# Mutational analysis of a nanobody against an EfeO-type cupredoxin-like protein

The starting design is a 118-residue nanobody modelled against an EfeO-type cupredoxin-like domain-containing protein from an Actinomycetota bacterium. It sits across both ends of the target chain and the neighbouring strands.

Target sequence: MSKLMGITIYMDINITDKGFQPNNIVIEPSEHVIWHNNDNRPHTVSASDGHSFDSAEIAPGTSFELDLRQKGIYGYYDRLNPELQGELSIENIPATD

Starting design: QVQLVESGGGLVQAGGSLRLSCAASGSTSSLYYMGWYRQAPGKQRDFLAVIGRPGGKSYADSVKGRFTISRDNAKNTAYLQMNSLKVEDTAVYYCAASDGPDLTDLYWGQGTQVTVSS

This is the structural model for those sequences.
Amino acid sequence: MSKLMGITIYMDINITDKGFQPNNIVIEPSEHVIWHNNDNRPHTVSASDGHSFDSAEIAPGTSFELDLRQKGIYGYYDRLNPELQGELSIENIPATD
Amino acid sequence: QVQLVESGGGLVQAGGSLRLSCAASGSTSSLYYMGWYRQAPGKQRDFLAVIGRPGGKSYADSVKGRFTISRDNAKNTAYLQMNSLKVEDTAVYYCAASDGPDLTDLYWGQGTQVTVSS
Repeated sequence: MSKLMGITIYMDINITDKGFQPNNIVIEPSEHVIWHNNDNRPHTVSASDGHSFDSAEIAPGTSFELDLRQKGIYGYYDRLNPELQGELSIENIPATD
Repeated sequence: QVQLVESGGGLVQAGGSLRLSCAASGSTSSLYYMGWYRQAPGKQRDFLAVIGRPGGKSYADSVKGRFTISRDNAKNTAYLQMNSLKVEDTAVYYCAASDGPDLTDLYWGQGTQVTVSS
């Protein structure tokens, strides 16, 4: 019996005045993403397709968590600062070796 | 066959720090999840931390803020930085790994002793 079952894995993304760090990530469908607003201004995480996800305003010092399990490639941006952009890819990750 | 070899254990005073390493060898496949467990005498083996190949992580509540897991994918090596060590952290520390999210089979290391003295 595996002791890793039932554990949720989080990919952490920092939001700063320079944008999303990292700004291009790949995850497995079972993993969650959490954006931490480490800036003194509010930000959003909004899918570029207009419908897959759209956070409320993420206040300074707070976070937004996404459980988006559907495989795909999702561009996103900050509605309050549209030049800040990122990409989330959800796919099975093959061995790199 | 994958083999996991832990290193970095030893004797340390309470409040001190240790850095454990777990090197994977044998199979040429990259391991998707690598993690750490510990077992004190007479107790069950307890989960501490896990890290995925892309860098996603999870921690047991008992070690959040004190322990940090990381990995070097090119070396198939995981690390556990242990700070603010307490006598209660005394245990054999085991590396564990899995090839993917199925988690049906874990590879286990032989363990490394960590002893925290007051």

Numbering is sequential along each chain and follows no antibody scheme. In the binder's CDR2, Lys57 pairs backbone to backbone with target Tyr10, and Ser58 hydrogen-bonds to the backbone of target Thr8. In CDR1, Tyr32 and Tyr33 hydrogen-bond to target Glu31. Binder Tyr37, Phe47, Val50 and Leu103 gather around the target's short N-terminal helix, while Arg53 and Pro54 meet its C-terminal tail.

All structures and effects on binding described here are computational predictions, not measurements. Each step mutates the best design so far and is judged against it.

## Step 1: G55M + P101N + L103Y

Binder Leu103 rests against target Leu4 and hydrogen-bonds through its backbone to Ser2, whereas Gly55 and Pro101 only graze target Met11 and Glu28. The predicted outcome of mutating all three is a large decline in binding. The variant cannot be placed reliably, so the responsible mutation is unknown, and the starting design is retained.

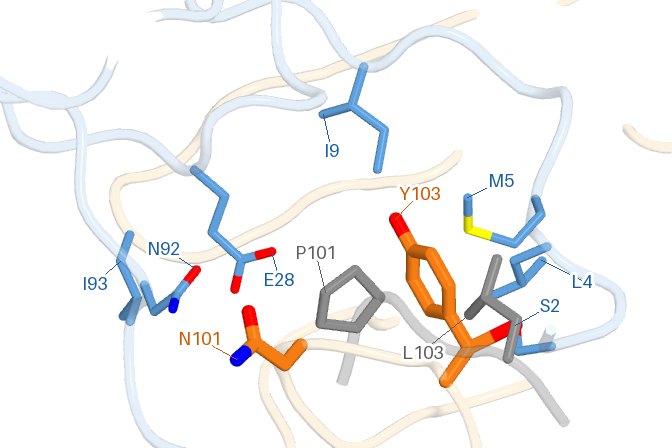
L103Y and P101N near target Ser2, Leu4 and Glu28, with old side chains gray, new ones orange and target residues blue. Throughout, dashed lines are the polar contacts of just the one model drawn; a bond that most other predictions lack is treated as absent in the text.

## Step 2: S30H + Y32S + S98F

Binder Tyr32 lies against target Glu28 and Ile93 while bonding to Glu31. Binder Ser30 skims the target's tail, and Ser98 has no stable partner. Following these mutations, predicted binding is reduced, and they are discarded. No dependable pose emerges; serine may be too short to replace the contacts of Tyr32, although its effect is not isolated.

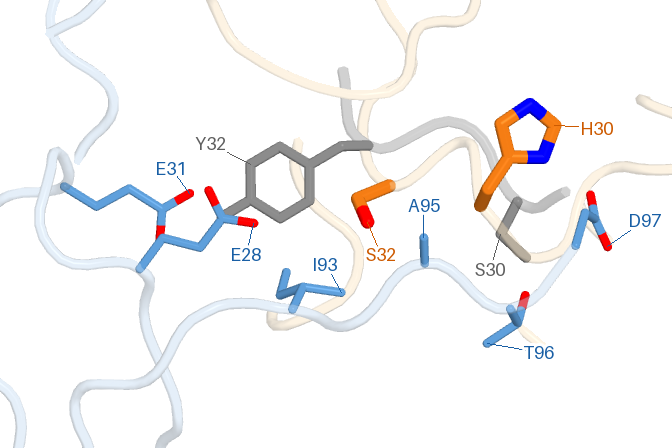
Y32S and S30H beside target Glu28, Glu31, Ile93 and Ala95.

## Step 3: V50I + G56W + S58N

Binder Val50 contacts target Leu4, Gly56 lightly touches the target strand from Ile9 to Met11, and Ser58 engages target Thr8 and Ile9. Per the model, these mutations probably lower affinity sharply, and none is kept. The variant's placement is uncertain, but tryptophan could crowd the strand, and asparagine could disturb the serine's hydrogen bond.

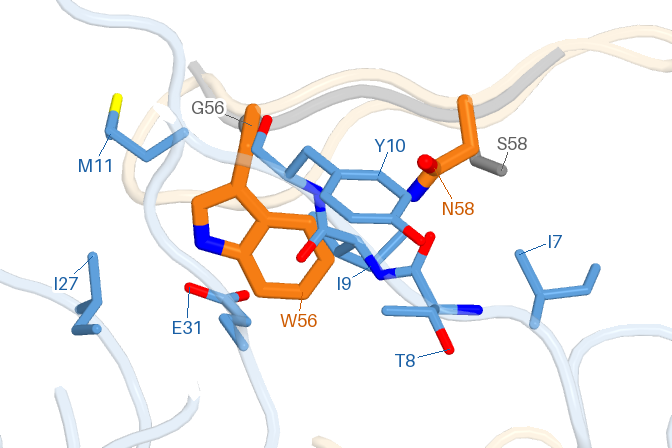
G56W and S58N, overlaid on the earlier pose, along target Thr8 to Met11.

## Step 4: Y32N + P54Y + L103Q

These mutations replace binder Tyr32, which contacts target Glu28, Glu31 and Ile93; Pro54, which also leans on Ile93; and Leu103, beside target Ser2 and Leu4. The computed outcome is an improvement in binding, and the variant becomes the best design so far.

Tyr54 reaches target Val26 and Ile27, while Asn32 hydrogen-bonds to target Glu28 and still touches Ile93. Gln103 keeps the Leu4 contact without the bond to Ser2. Elsewhere, binder Val50 gains target Ile9, and Tyr37 loses its packing against target Lys3. Covering a hydrophobic strand with an aromatic ring plausibly helps, but the gain belongs to the three mutations jointly.

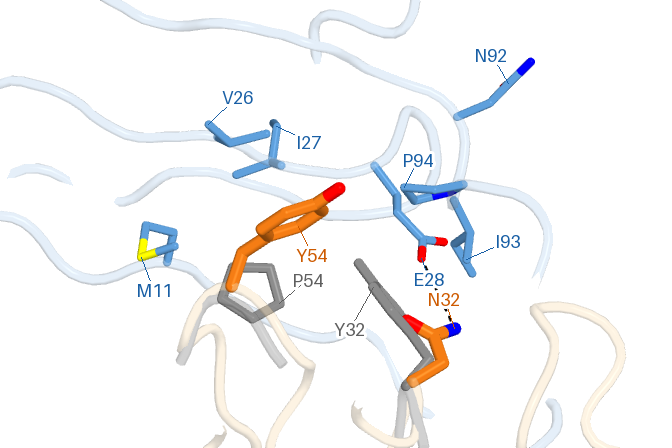
P54Y and Y32N with target Val26, Ile27, Glu28 and Ile93.

## Step 5: Y33N

Binder Tyr33 now sits against target Ile9 and hydrogen-bonds to both Glu28 and Glu31. Following Y33N, predicted binding is greatly reduced, so tyrosine stays. The complex is no longer well defined. Asparagine can form hydrogen bonds, but probably lacks the reach and ring surface to serve the isoleucine and the glutamates together.

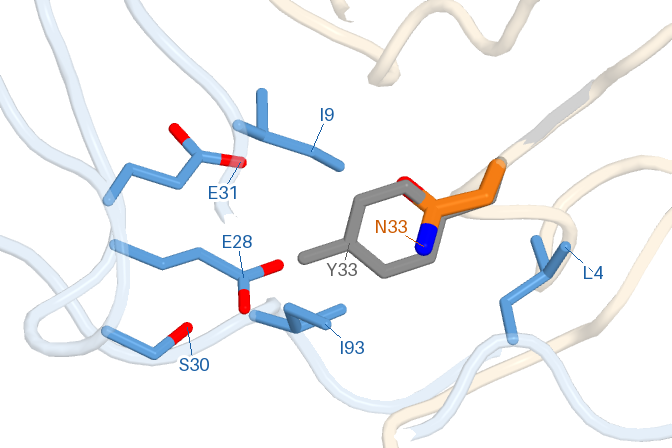
Y33N, overlaid on the earlier pose, among target Ile9, Glu28 and Glu31.

## Step 6: R53Q + G56Y + S58K

Binder Arg53 only brushes target Ile93 and Pro94, Gly56 borders the target's Ile9 strand, and Ser58 bonds to the target Thr8 backbone. The model suggests that these mutations lower affinity severely, and they are dropped. No trustworthy geometry is available, though two large side chains may obstruct the close approach of CDR2 to the strand.

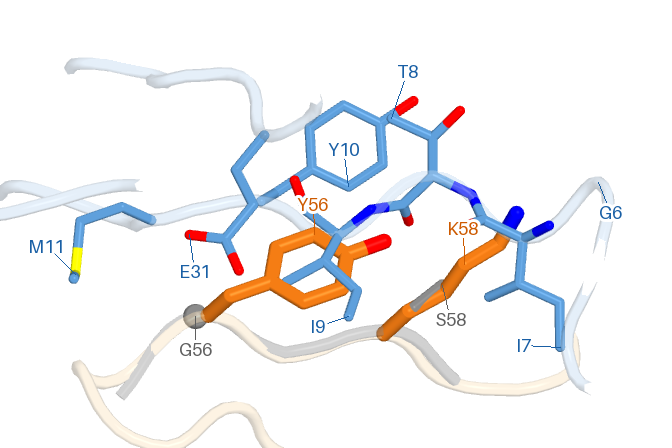
G56Y and S58K, overlaid on the earlier pose, beside target Thr8, Ile9 and Tyr10.

## Step 7: Y33F + G55S + P101V

Y33F removes the binder hydroxyl that faces target Glu28 and Glu31, while the other mutations alter marginal contacts with target Met11, Glu28 and Ile93. The predicted outcome is a steep decline in binding, and the set is rejected. The variant has no clear pose. Losing the hydroxyl is a reasonable explanation, although G55S or P101V may contribute.

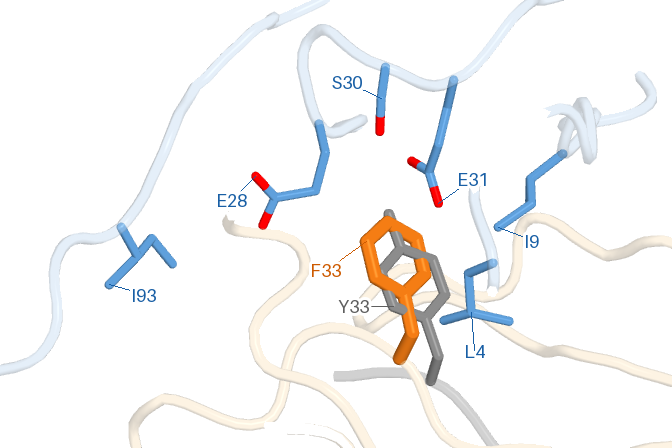
Y33F with target Ile9, Glu28 and Glu31.

## Step 8: G56F

Binder Gly56, in slight contact with target Ile9, Tyr10 and Met11, is mutated alone. Following G56F, modelled binding is much weaker, and glycine is retained. No convincing complex forms. The position may lack room for a ring or require a backbone conformation that favors glycine, and either would also fit steps 3 and 6.

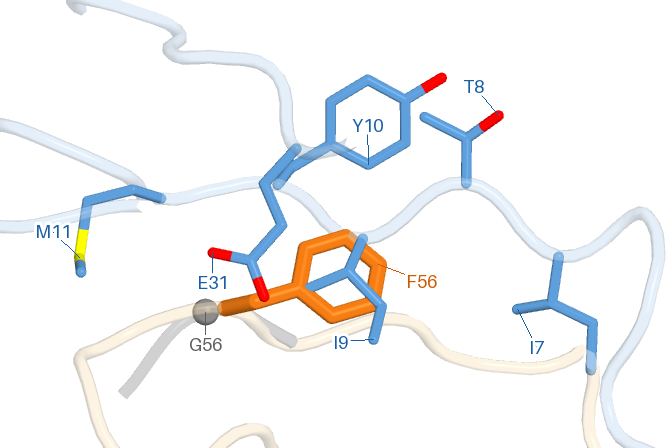
G56F, overlaid on the earlier pose, next to target Ile9, Tyr10 and Met11.

## Step 9: R53E + K57Y + D105E

Binder Arg53 lies at the edge of target Ile93 and Pro94, Lys57 pairs with target Tyr10, and Asp105 makes no lasting contact. Per the model, the mutations probably leave affinity about the same, and they are not adopted.

Tyr57 preserves the backbone pairing, which needs no particular side chain, and adds packing and a hydrogen bond to target Asp12. Glu53 meets target Ile93. However, binder Tyr37 and Gln103 lose their packing against target Leu4, perhaps cancelling these gains.

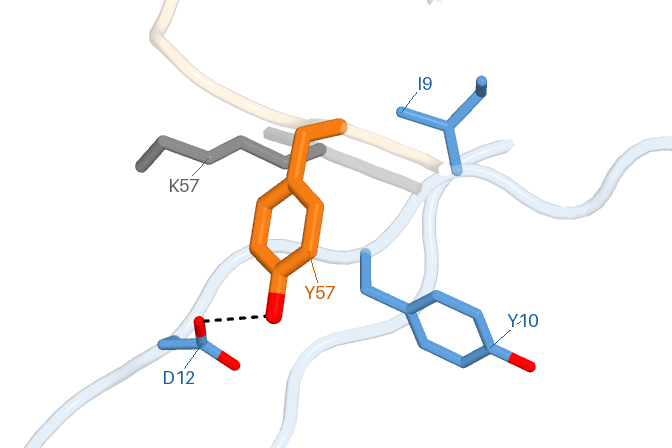
K57Y with target Ile9, Tyr10 and Asp12.

## Step 10: Y54M

Binder Tyr54, which covers target Val26 and Ile27, is changed to methionine. The computed outcome is a large decline in binding, so Tyr54 remains. The variant finds no reliable position. Hydrophobicity alone seems insufficient in this design, and a flexible chain may substitute poorly for tyrosine's rigid ring and hydroxyl.

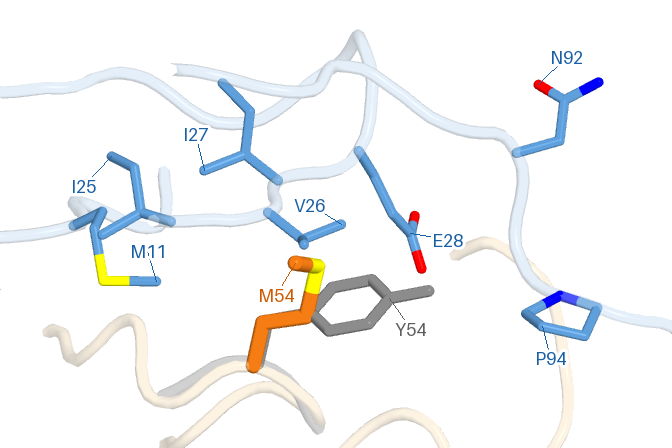
Y54M, overlaid on the earlier pose, near target Val26, Ile27 and Asn92.

## Step 11: V50A + G55A + L106I

Binder Val50 contacts target Ile9, Gly55 grazes target Met11, and Leu106 rests on target Ser2. Following these mutations, predicted binding is essentially unaltered, and the best design so far stands. The pose shifts, with Ile106 against target Leu4 and the two alanines only lightly engaged. Such modest changes can apparently be absorbed by repositioning.

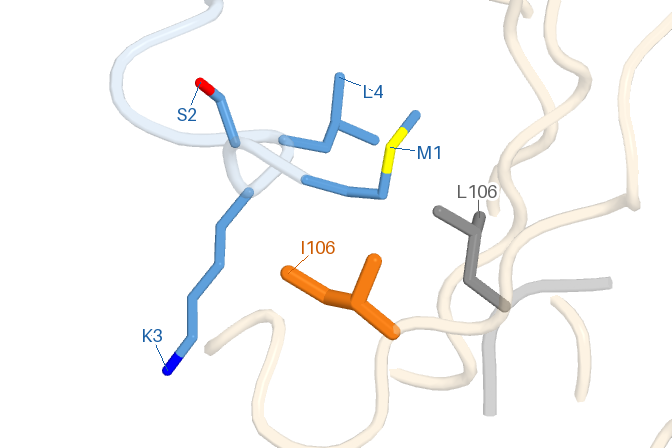
L106I beside target Met1 to Leu4.

## Step 12: N32F + Y33A + Y54I

Together, binder Asn32, Tyr33 and Tyr54 bond to target Glu28 and Glu31 and cover Ile9, Val26, Ile27 and Ile93. According to the model, replacing them probably lowers affinity greatly, and the variant is set aside. Its pose is unresolved. None of the new side chains can hydrogen-bond to the glutamates, and the result is consistent with the single mutations at positions 33 and 54.

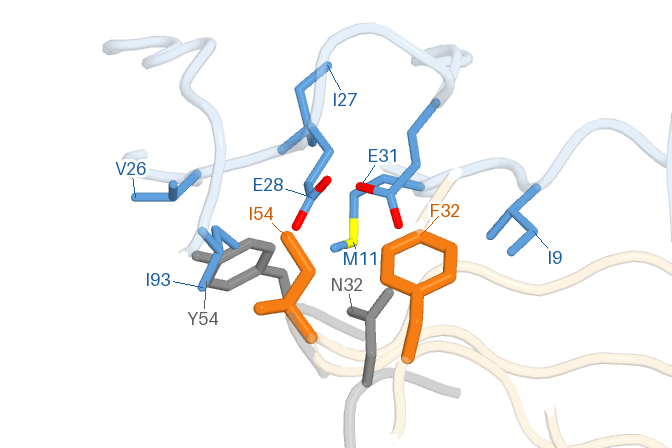
Y54I and N32F with target Val26, Ile27, Glu28 and Ile93.

## Step 13: N32Q + S58V + L106Y

This step changes binder Asn32, partnered with target Glu28 and Ile93; Ser58, bonded to target Thr8; and Leu106, against target Ser2. The predicted outcome is a marked decline in binding, and nothing is carried forward. Without a credible pose the cause is uncertain, but valine lacks the hydroxyl that serine offers the target backbone.

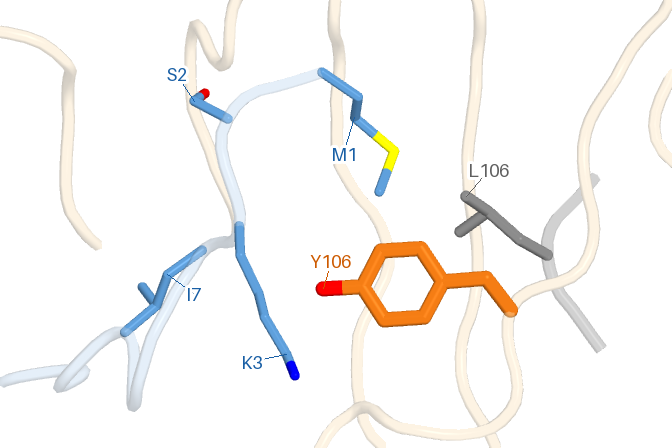
L106Y near target Met1, Ser2, Lys3 and Ile7.

## Step 14: S29F + D99R + T104D

Binder Ser29 and Asp99 scarcely reach target Thr96, and Thr104 has no consistent contact. Following these mutations, predicted binding is enhanced, and all three join the best design so far.

Phe29 remains marginal to target Thr96, Arg99 has no stable partner, and Asp104 just reaches target Ser2, while binder Tyr37 loses its packing against target Leu4. These contacts do not explain the improvement.

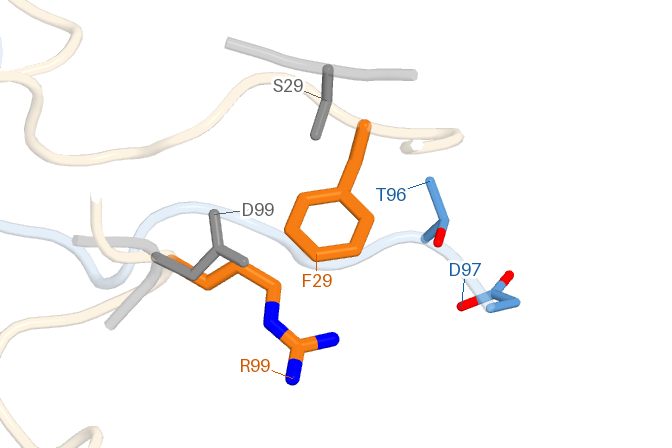
S29F and D99R near target Thr96 and Asp97.

## Step 15: T28K + Y33H + V50I

In the updated design, binder Thr28 skims target Thr96, Tyr33 contacts target Leu4 and Ile9 and bonds to Glu31, and Val50 touches target Ile9. Per the model, these mutations probably make little difference to affinity, and they are not kept.

In a shifted pose, His33 retains target Ile9 and bonds to Glu28, Ile50 spans target Leu4 and Ile9, and Lys28 grazes target Asp97. Binder Arg53 gains a salt bridge to target Glu28, but Asn32 and Tyr54 lose their packing against target Ile93. Histidine may be tolerated because, like tyrosine, it combines a ring with a hydrogen-bond donor.

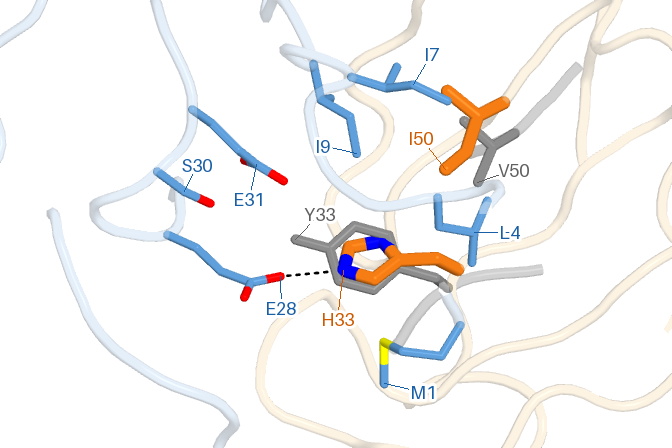
Y33H and V50I with target Leu4, Ile9, Glu28 and Glu31.

## Step 16: R53Y

Binder Arg53, which now lies against target Ile93, is changed to tyrosine. The predicted outcome is an improvement in binding, and the mutation is kept.

Tyr53 covers both target Ile93 and Pro94. Binder Ser30 gains packing against Ile93 and a hydrogen bond to the Pro94 backbone, and Tyr54 bonds to the backbone of target Asn92. The ring probably suits this nonpolar stretch better than arginine does and may settle the tail against neighbouring binder residues.

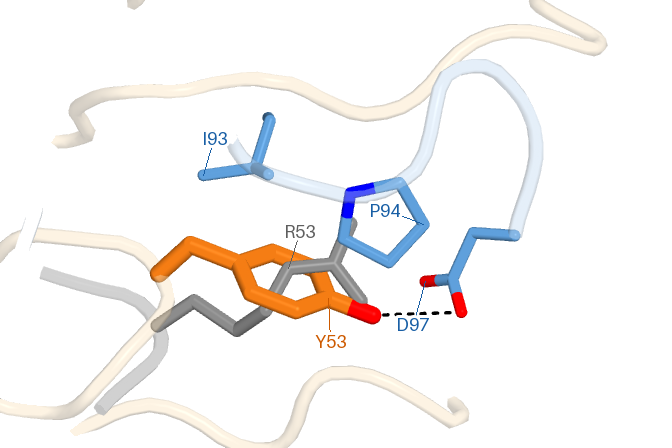
R53Y with target Ile93, Pro94 and Asp97.

## The design carrying S29F + Y32N + R53Y + P54Y + D99R + L103Q + T104D

The best design overall combines steps 4, 14 and 16. Its predicted binding is far better than that of the starting design, although confidence in the modelled interface is moderate.

Final design: QVQLVESGGGLVQAGGSLRLSCAASGSTFSLNYMGWYRQAPGKQRDFLAVIGYYGGKSYADSVKGRFTISRDNAKNTAYLQMNSLKVEDTAVYYCAASRGPDQDDLYWGQGTQVTVSS

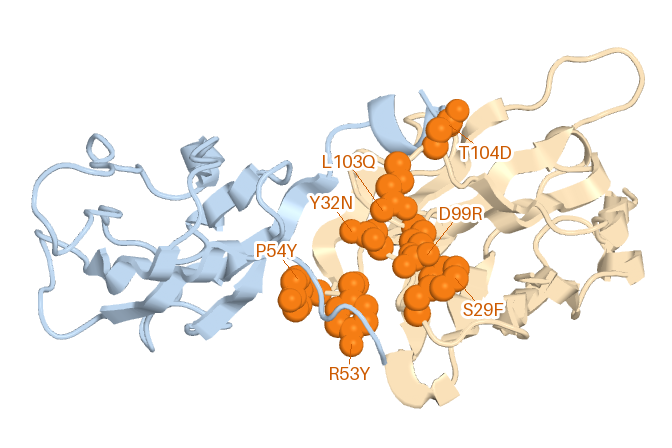
The final complex, with the target pale blue, the binder pale orange and side chains that differ from the start as orange spheres.

The predictions favor tyrosines at binder positions 53 and 54, the first over target Ile93 and Pro94 and the second spanning target Val26 to Glu28, Asn92 and Ile93. At position 33 they favor a hydrogen-bonding ring between target Ile9 and the glutamates: tyrosine, or possibly histidine. Single mutations support all three tyrosines. Small polar residues at binder positions 30, 32 and 58 add hydrogen bonds, and position 57 contributes through its backbone. Binder Tyr37, Phe47, Val50 and Leu106 supply a largely hydrophobic surface for the target's N-terminal segment.

The predictions disfavor bulky aromatics in place of binder Gly56 and non-aromatic replacements for Tyr33 or Tyr54. They also suggest keeping Ser58, although it is only ever mutated alongside other residues. Overall, they favor a binder that stays compact at positions 56 and 58, beside the target strand, and presents aromatic rings with polar groups to the adjacent hydrophobic and acidic surface.